The target was a bacterial methylmalonyl-CoA epimerase.

Target sequence: MVKKVDHIAIAVKDIEQATTFYKQLGLDVSAVEEVPDQKVRVAFIPIGETHIELVEPMSKDSPISAFLEKRGEGLHHICLETDQIDHTVEHLQEQGVRMIDKSPRTGSRQTRIAFVHPKANAGVLTELVEHPDDKQSH

Starting minibinder: GRYISRSDFVRLQRYLSDLFRERKKKKGKDDDDDDDDLFILLSIFFVYFRSIPPDGDIDMDDFLDIIDNI

Computed backbone of the complex, before any changes:
């Protein structure tokens, strides 16, 4: 079932300003990376087995600009890791949870993912992820 | 199966962003459900697009399933 928080994404207006808080906490912040296709700048903050991702729009065309206009700065989505994504998705549907994905789909790096509708989780877009089992031995 | 190129998907995202902004400028209607669906779609497509390998195309069935289930 769900094992951990894989990551938390936060939409921000100014990524350099937003990283200040995390540096003051003593955390490592990655270099800022550009994602031109999505018109965003991102920074990663590893914390234990999870990470925080800060996302800043580069232009009004970015989907993150739409988020900022609707919600302001704040939580964009969370991603939860499960070791049994088929069972997790099936169970949520049996419980009447509103799902965007009724079965998992393939993500990058051979992951499998599924989206939970934001209305099922207090307006928060929730992603489920299963990482490939490359530790089968031992 | 049918595929959407990454560049076509980015153009679609731009179109949807412009549509969202146009609807935000148009007041006079209390019609939050329409704005919520477009907002949710933009959010999901952002996450979905970043999950696809850089050299991969977008599966049309994935795209349509997301739209149908919003």

All structures and binding outcomes here are computational predictions, and none has been measured.

Round 1 tried F46L+I70M on the starting binder. F46, on its second helix, lay among target Q38, V40, V55, P63, I64 and H76, while the backbone of I70 hydrogen-bonded to target R98. The pair came out far behind in the prediction and was dropped. The variant could not be placed reliably on the target, so its contacts were unknown. Leucine may have been too small for the pocket, though I70M could also have contributed.

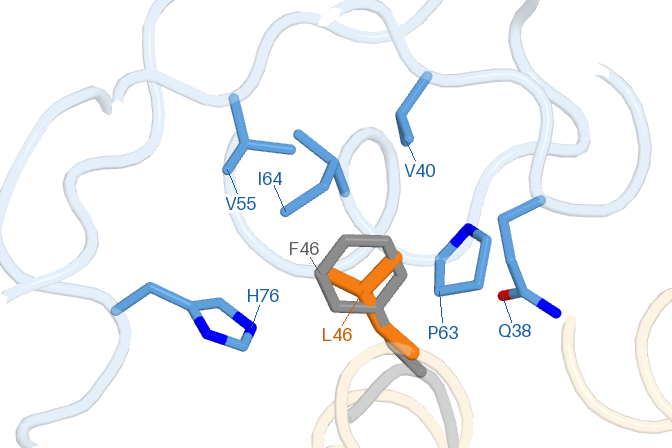
F46L with target Q38, V40, V55, P63, I64 and H76; close-ups show the old side chain in gray, the new in orange and target residues in blue. Here and below, any dashes link polar atoms that lie close in one sampled model; only those that persist from model to model count as bonds in the text.

Round 2 made V47T+D62E. Binder V47 rested against target H77 and F115, and D62 formed a salt bridge with target R105. The prediction put this variant behind the starting design. No dependable model of the complex emerged, leaving it open whether the polar threonine or the longer acid was responsible.

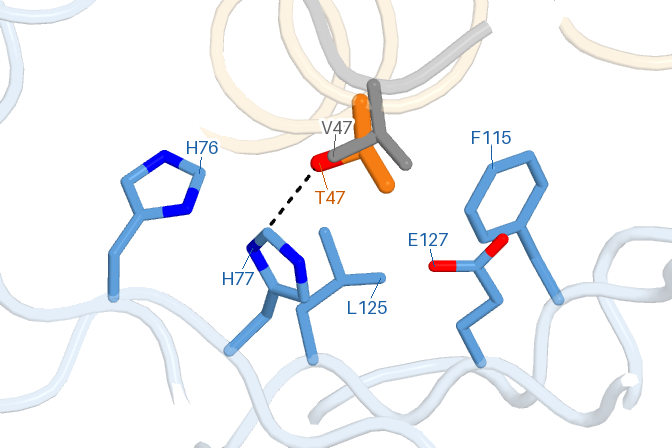
V47T with target H76, H77, F115, L125 and E127.

In round 3, F46M+Y48F changed the binder's pocket phenylalanine and the tyrosine lying against target R105 and F115. It came out behind in the prediction. M46 kept close contact only with target I64, and F48 merely grazed the tyrosine's former partners. Looser packing at either site could have accounted for the loss.

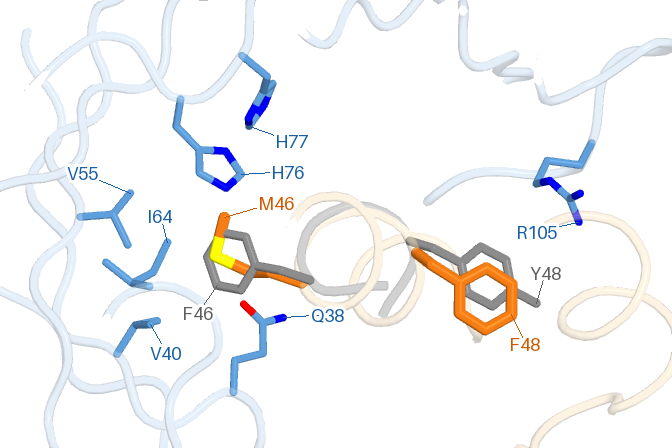
F46M+Y48F with target Q38, V40, V55, I64, H76 and R105.

Round 4 tested F39M+S43D. Binder F39 leaned on target F67, K70 and R71, while S43 only brushed target F67, H76 and L125. The prediction came out about level, and the starting design was retained. M39 touched target A66, F67 and K70, and D43 hydrogen-bonded to target H76. The cost of partly burying an acid may have offset that new bond.

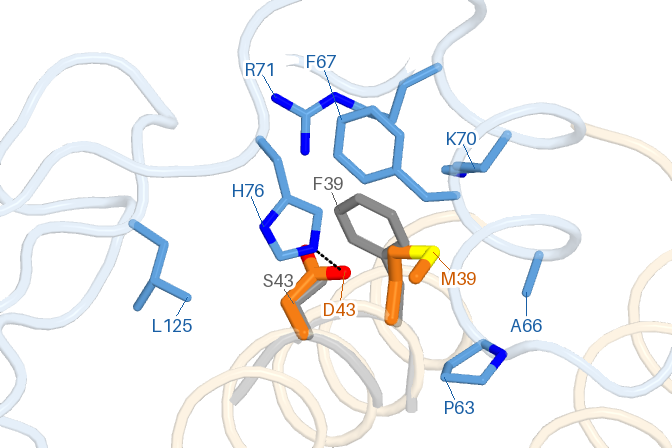
F39M+S43D with target A66, F67, K70, R71 and H76.

Round 5 introduced D35A+I70V. Binder D35 had only glancing contact with target K70, and I70, at the C-terminus, bonded through its backbone to target R98. This pair came out ahead in the prediction and became the best design so far. A35 had no lasting target contact, whereas V70 kept the bond to R98, added a backbone bond to target H117 and settled against target I100. A better-seated terminus was a plausible cause, as was removing a charge from the binder's crowded run of aspartates.

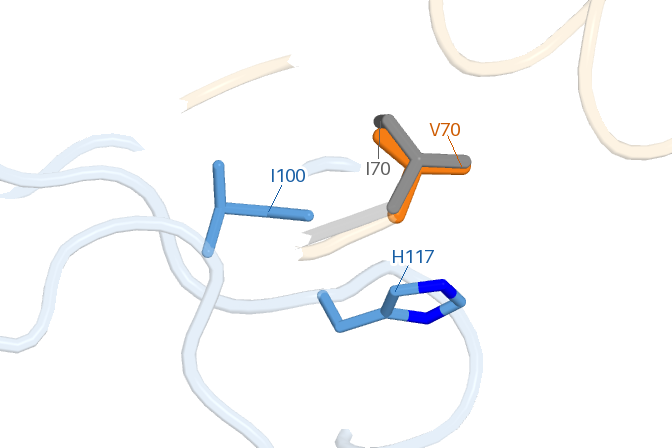
I70V with target I100 and H117.

Building on that design, round 6 tried S17D+S43R. Both serines touched the target lightly, S17 at D61 and S43 at F67, H76 and L125. In the prediction the variant fell behind the best design so far. D17 just reached target A66. R43 pressed against target F67, H76 and P118 and bonded to the backbone of G123, but also came near the positive charge of R71. That repulsion, or the added acid near target D61, may have outweighed the new contacts.

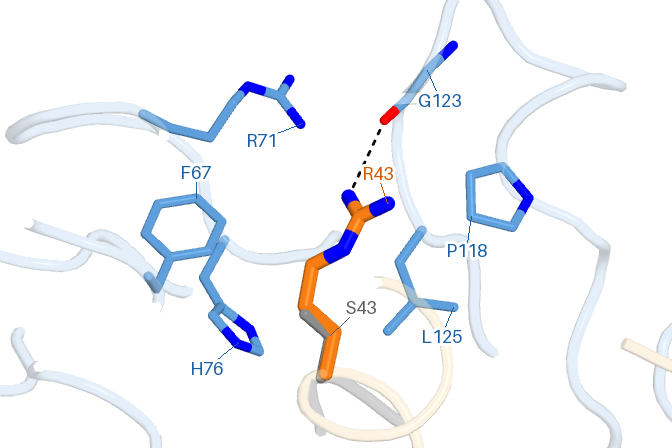
S43R with target F67, R71, H76, P118 and G123.

Round 7 combined Q13M+F46M. Binder Q13 hydrogen-bonded to target Q38, and F46 sat among target Q38, V40, V55, P63 and I64. The result came out far behind in the prediction. M13 made no consistent contact. M46 touched target P63, I64 and H76 and formed a backbone bond to Q38, but no longer reached V40 or V55. Giving up both the glutamine's hydrogen bond and the ring's packing was probably costly.

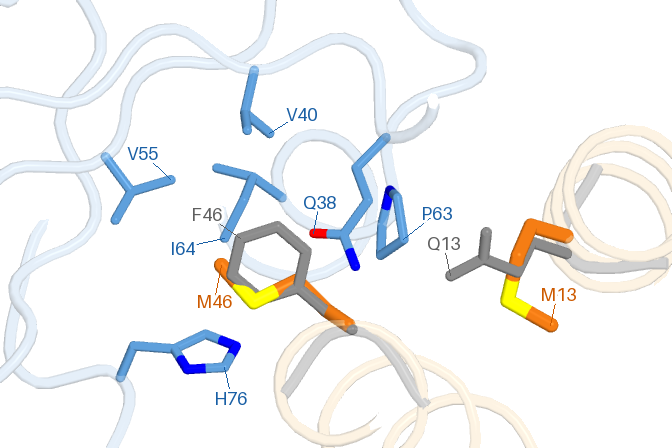
Q13M+F46M with target Q38, V40, V55, P63, I64 and H76.

F46M+F49M followed in round 8, replacing the same pocket residue along with binder F49, which lay on target D37 and Q38. The variant roughly tied with the best design so far in the prediction and was not kept. M46 contacted target P63 and I64, and M49 contacted target Q38. The thinner contacts did not explain the tie, although F49M may have made up for a loss at position 46.

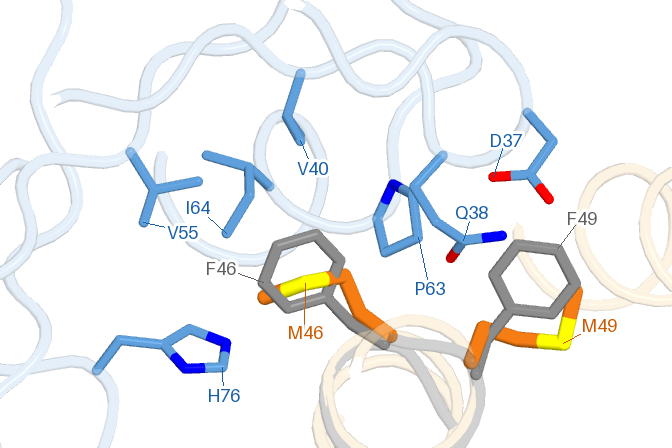
F46M+F49M with target D37, Q38, V40, V55, P63 and I64.

Round 9 made F39I+N69W. Binder F39 lay along target F67, K70 and R71, and N69 touched target I100 and hydrogen-bonded to its backbone. The prediction placed the pair behind. I39 met target A66, F67 and K70 but not R71. W69 lay against target I100 and H117 without the backbone bond, and neighboring binder V70 lost its bond to target R98. The bulky tryptophan may have unsettled the terminus, though its effect was not isolated.

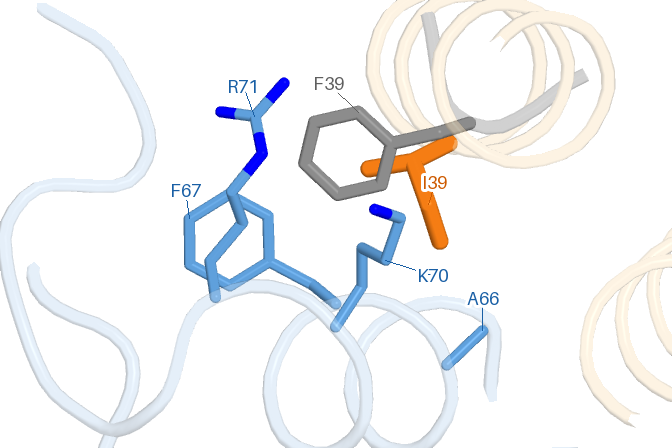
F39I with target A66, F67, K70 and R71.

In round 10 the substitutions were R14K+F39M. Binder R14 formed a salt bridge with target D61, and F39 still rested on target F67, K70 and R71. The variant came out ahead in the prediction, and both substitutions were carried forward. K14 preserved the salt bridge, while M39 kept the ring's partners and added target A66. Flexible methionine may have followed this target helix more closely, but it had brought no net gain alongside S43D, so the credit remained uncertain.

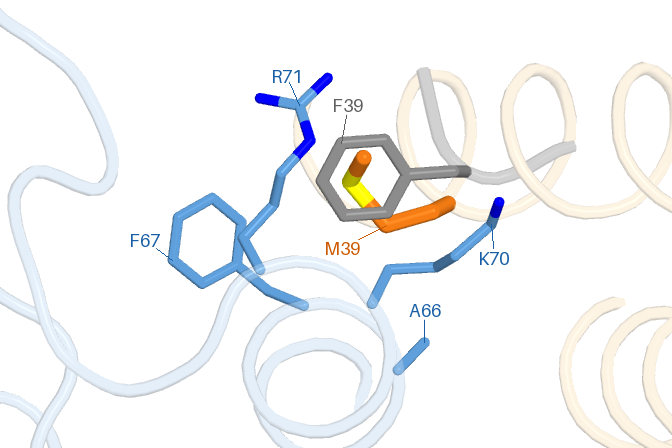
F39M with target A66, F67, K70 and R71.

Round 11 tested V10N+K14T on the binder's first helix, where V10 touched target D37 and K14 paired with target D61. It came out behind the new best design so far in the prediction. N10 only skimmed D37, and T14 made faint contact with target K39 and D61. The missing salt bridge was a likely factor, and both new residues are also relatively poor helix formers.

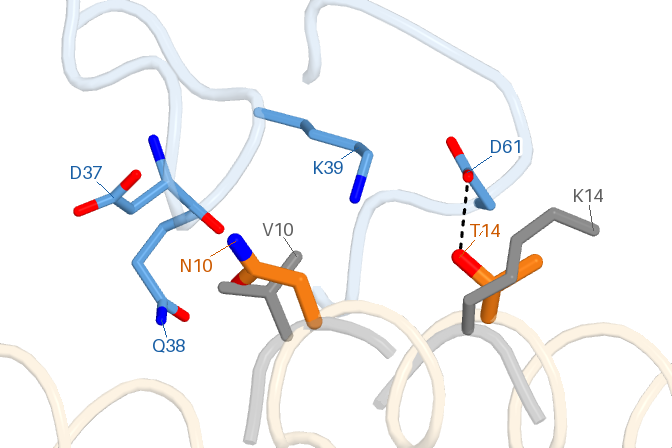
V10N+K14T with target D37, Q38, K39 and D61.

Round 12 tried F45L+F49M. Binder F45 had no persistent target contact, and F49 covered target D37 and Q38. The prediction put the pair ahead, making it the best design so far. L45 stayed clear of the target and M49 touched only Q38, but binder R50 now reached target V35, and binder S51 gained a hydrogen bond to target E127. Removing the bulky rings may have let this end of the helix sit closer.

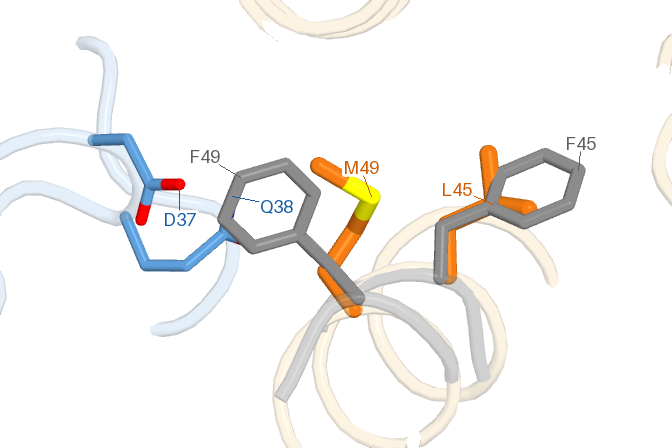
F45L+F49M with target D37 and Q38.

Round 13 applied I40F+F46N to that design. Binder I40 rested on target P118, and F46 filled its largely nonpolar pocket. This variant came out far behind in the prediction. F40 touched target R71 as well as P118. N46 hydrogen-bonded to target Q38 and touched P63, but lost V40, V55 and I64. A small polar amide was probably a poor match for those hydrocarbon side chains.

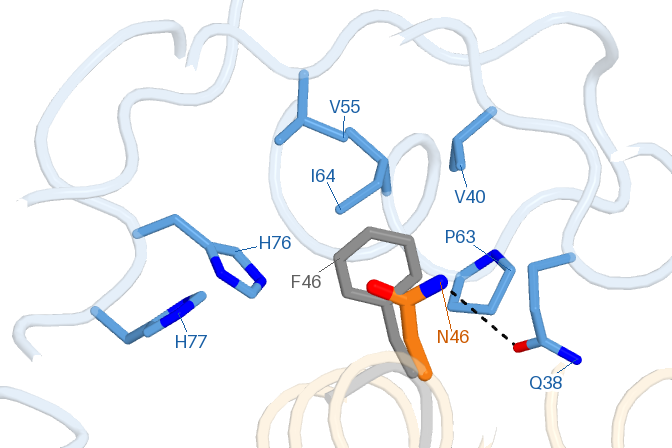
F46N with target Q38, V40, V55, P63 and I64.

D36E+N69D came in round 14. Binder D36 touched target K70 and formed a salt bridge with R71, while N69 hydrogen-bonded to target K102 and the backbone of I100. In the prediction the pair ended up behind. E36 formed salt bridges with both K70 and R71, and D69 formed one with K102, but the bond to the I100 backbone disappeared. Aspartate lacks asparagine's hydrogen-bond donor, which may have mattered more than the added charge pairs.

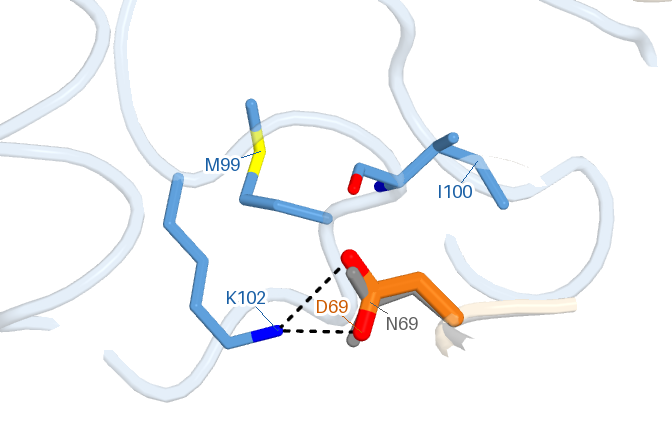
N69D with target M99, I100 and K102.

Round 15 lengthened two binder acids with D32E+D36E. D32 paired with target K70, and D36 touched K70 while pairing with target R71. The prediction was essentially unchanged, and the aspartates stayed. E32 kept its salt bridge, and E36 again paired with both target residues. Extra charge pairing at this site seemed to add little. The tie also pointed toward N69D as the likelier source of the loss in round 14.

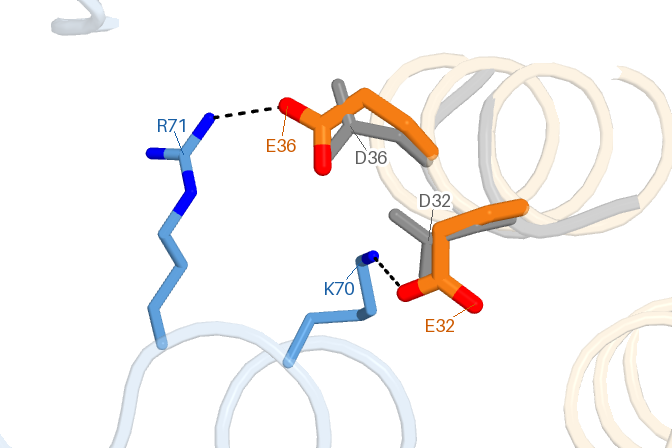
D32E+D36E with target K70 and R71.

Round 16 made R6F+F46Y. Binder R6 formed a salt bridge with target D37, and F46 lay among target Q38, V40, V55, P63 and I64. The variant came out far behind in the prediction. Y46 kept those neighbors and added a hydrogen bond to target E53. F6 lay on target D61 and P63 instead of D37, while binder V10, Q13 and K14 each lost a contact. This suggested a displaced first helix, although burying the tyrosine hydroxyl may also have carried a cost.

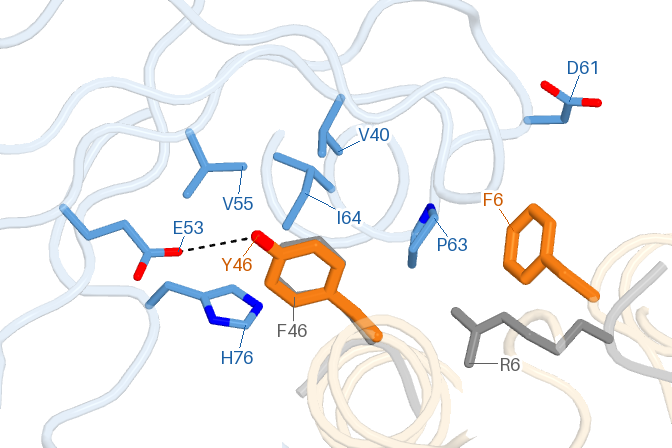
R6F+F46Y with target V40, E53, V55, D61, P63 and I64.

In round 17, F20I+I52V replaced a binder ring lying across target A66, E69 and K70, and a loop residue that grazed target T106 and S108. The prediction left it behind the best design so far. I20 scarcely reached K70, and V52 only brushed S108. The shorter, branched isoleucine probably could not cover the target helix as phenylalanine had.

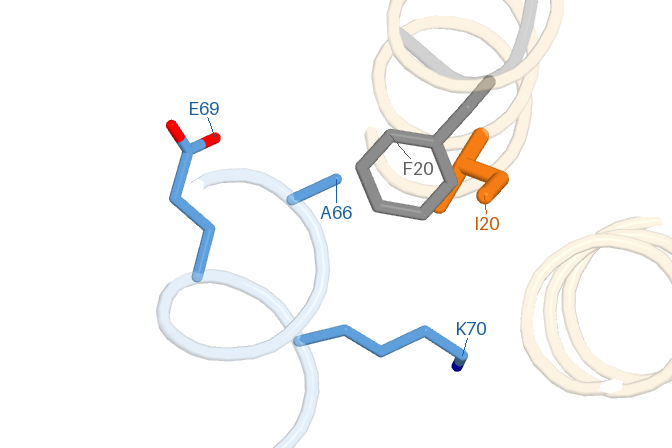
F20I with target A66, E69 and K70.

Round 18 tested R50I+N69K. Binder R50 touched target V35 and formed a salt bridge with E53, and N69 bonded to target I100 and K102. The pair came out far behind in the prediction. I50 had only marginal contact with target Q38, while K69 lay against I100 and K102 without hydrogen bonds. Losing polar anchors at both sites was the likely reason, perhaps compounded by setting one lysine beside another.

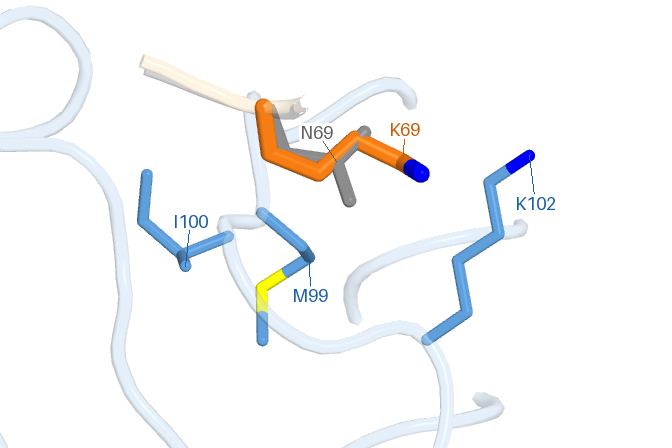
N69K with target M99, I100 and K102.

Round 19 tried D36N+V47S. Binder D36 touched target K70 and paired with R71, and V47 sat against target H77 and F115. It came out behind in the prediction. N36 still touched K70 but lost the salt bridge, while S47 hydrogen-bonded to H77 and stayed against F115. The new bond apparently did not repay the loss of a charge and of valine's nonpolar surface.

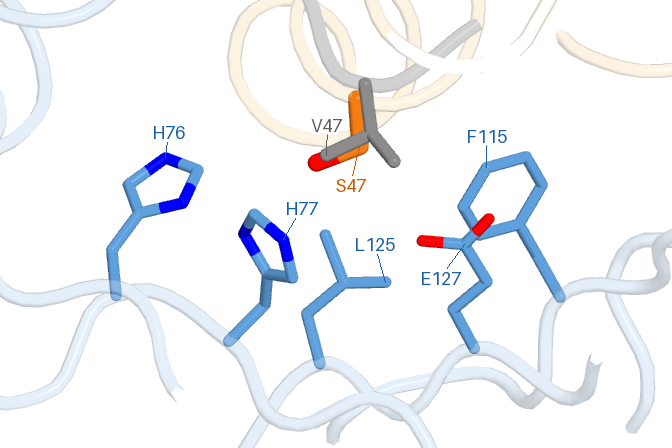
V47S with target H76, H77, F115, L125 and E127.

The best design overall came from round 12 and carried R14K+D35A+F39M+F45L+F49M+I70V. It came out far ahead of the starting design in the prediction, with a confidently modelled interface.

Final sequence: GRYISRSDFVRLQKYLSDLFRERKKKKGKDDDDDADDLMILLSILFVYMRSIPPDGDIDMDDFLDIIDNV

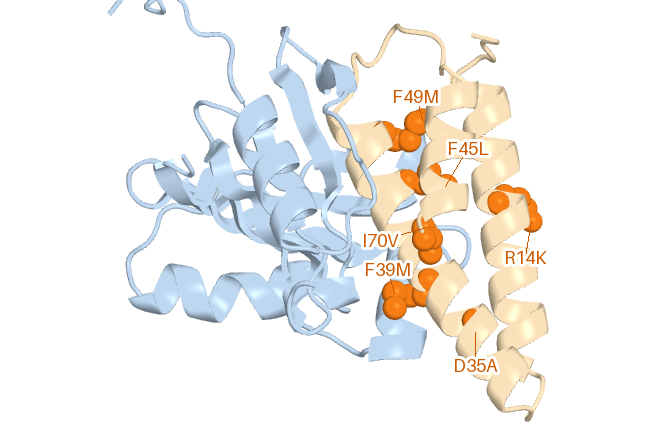
The final complex, with the target in pale blue, the binder in pale orange and the side chains that differ from the start as orange spheres.

For this target, the predictions favored a nonpolar core on the binder's second helix. Phenylalanine at position 46 filled the pocket of target Q38, V40, V55, P63 and I64, valine at 47 met target H77 and F115, and the untested I44 lay on target I100, F115 and L125. Binder F20 and M39 covered the target helix around A66 and K70. Leucine at 45, methionine at 49 and valine at 70 accompanied gains, but substitutions always came in pairs, so individual preferences remained inferences.

Around that core, the predictions favored complementary polar groups: positive side chains at binder positions 6, 14 and 50 for target D37, D61 and E53, and acids at 32, 36 and 62 for target K70, R71 and R105. They also favored keeping the amides of binder Q13, for target Q38, and N69, for the backbone of target I100.

The changes to avoid, by these predictions, were removing those polar anchors, shrinking binder F20, or placing a polar residue at 47 or an arginine at 43. Replacing F46 looked riskiest: variants with leucine, asparagine or tyrosine there came out far behind, and methionine drew level only when paired with F49M.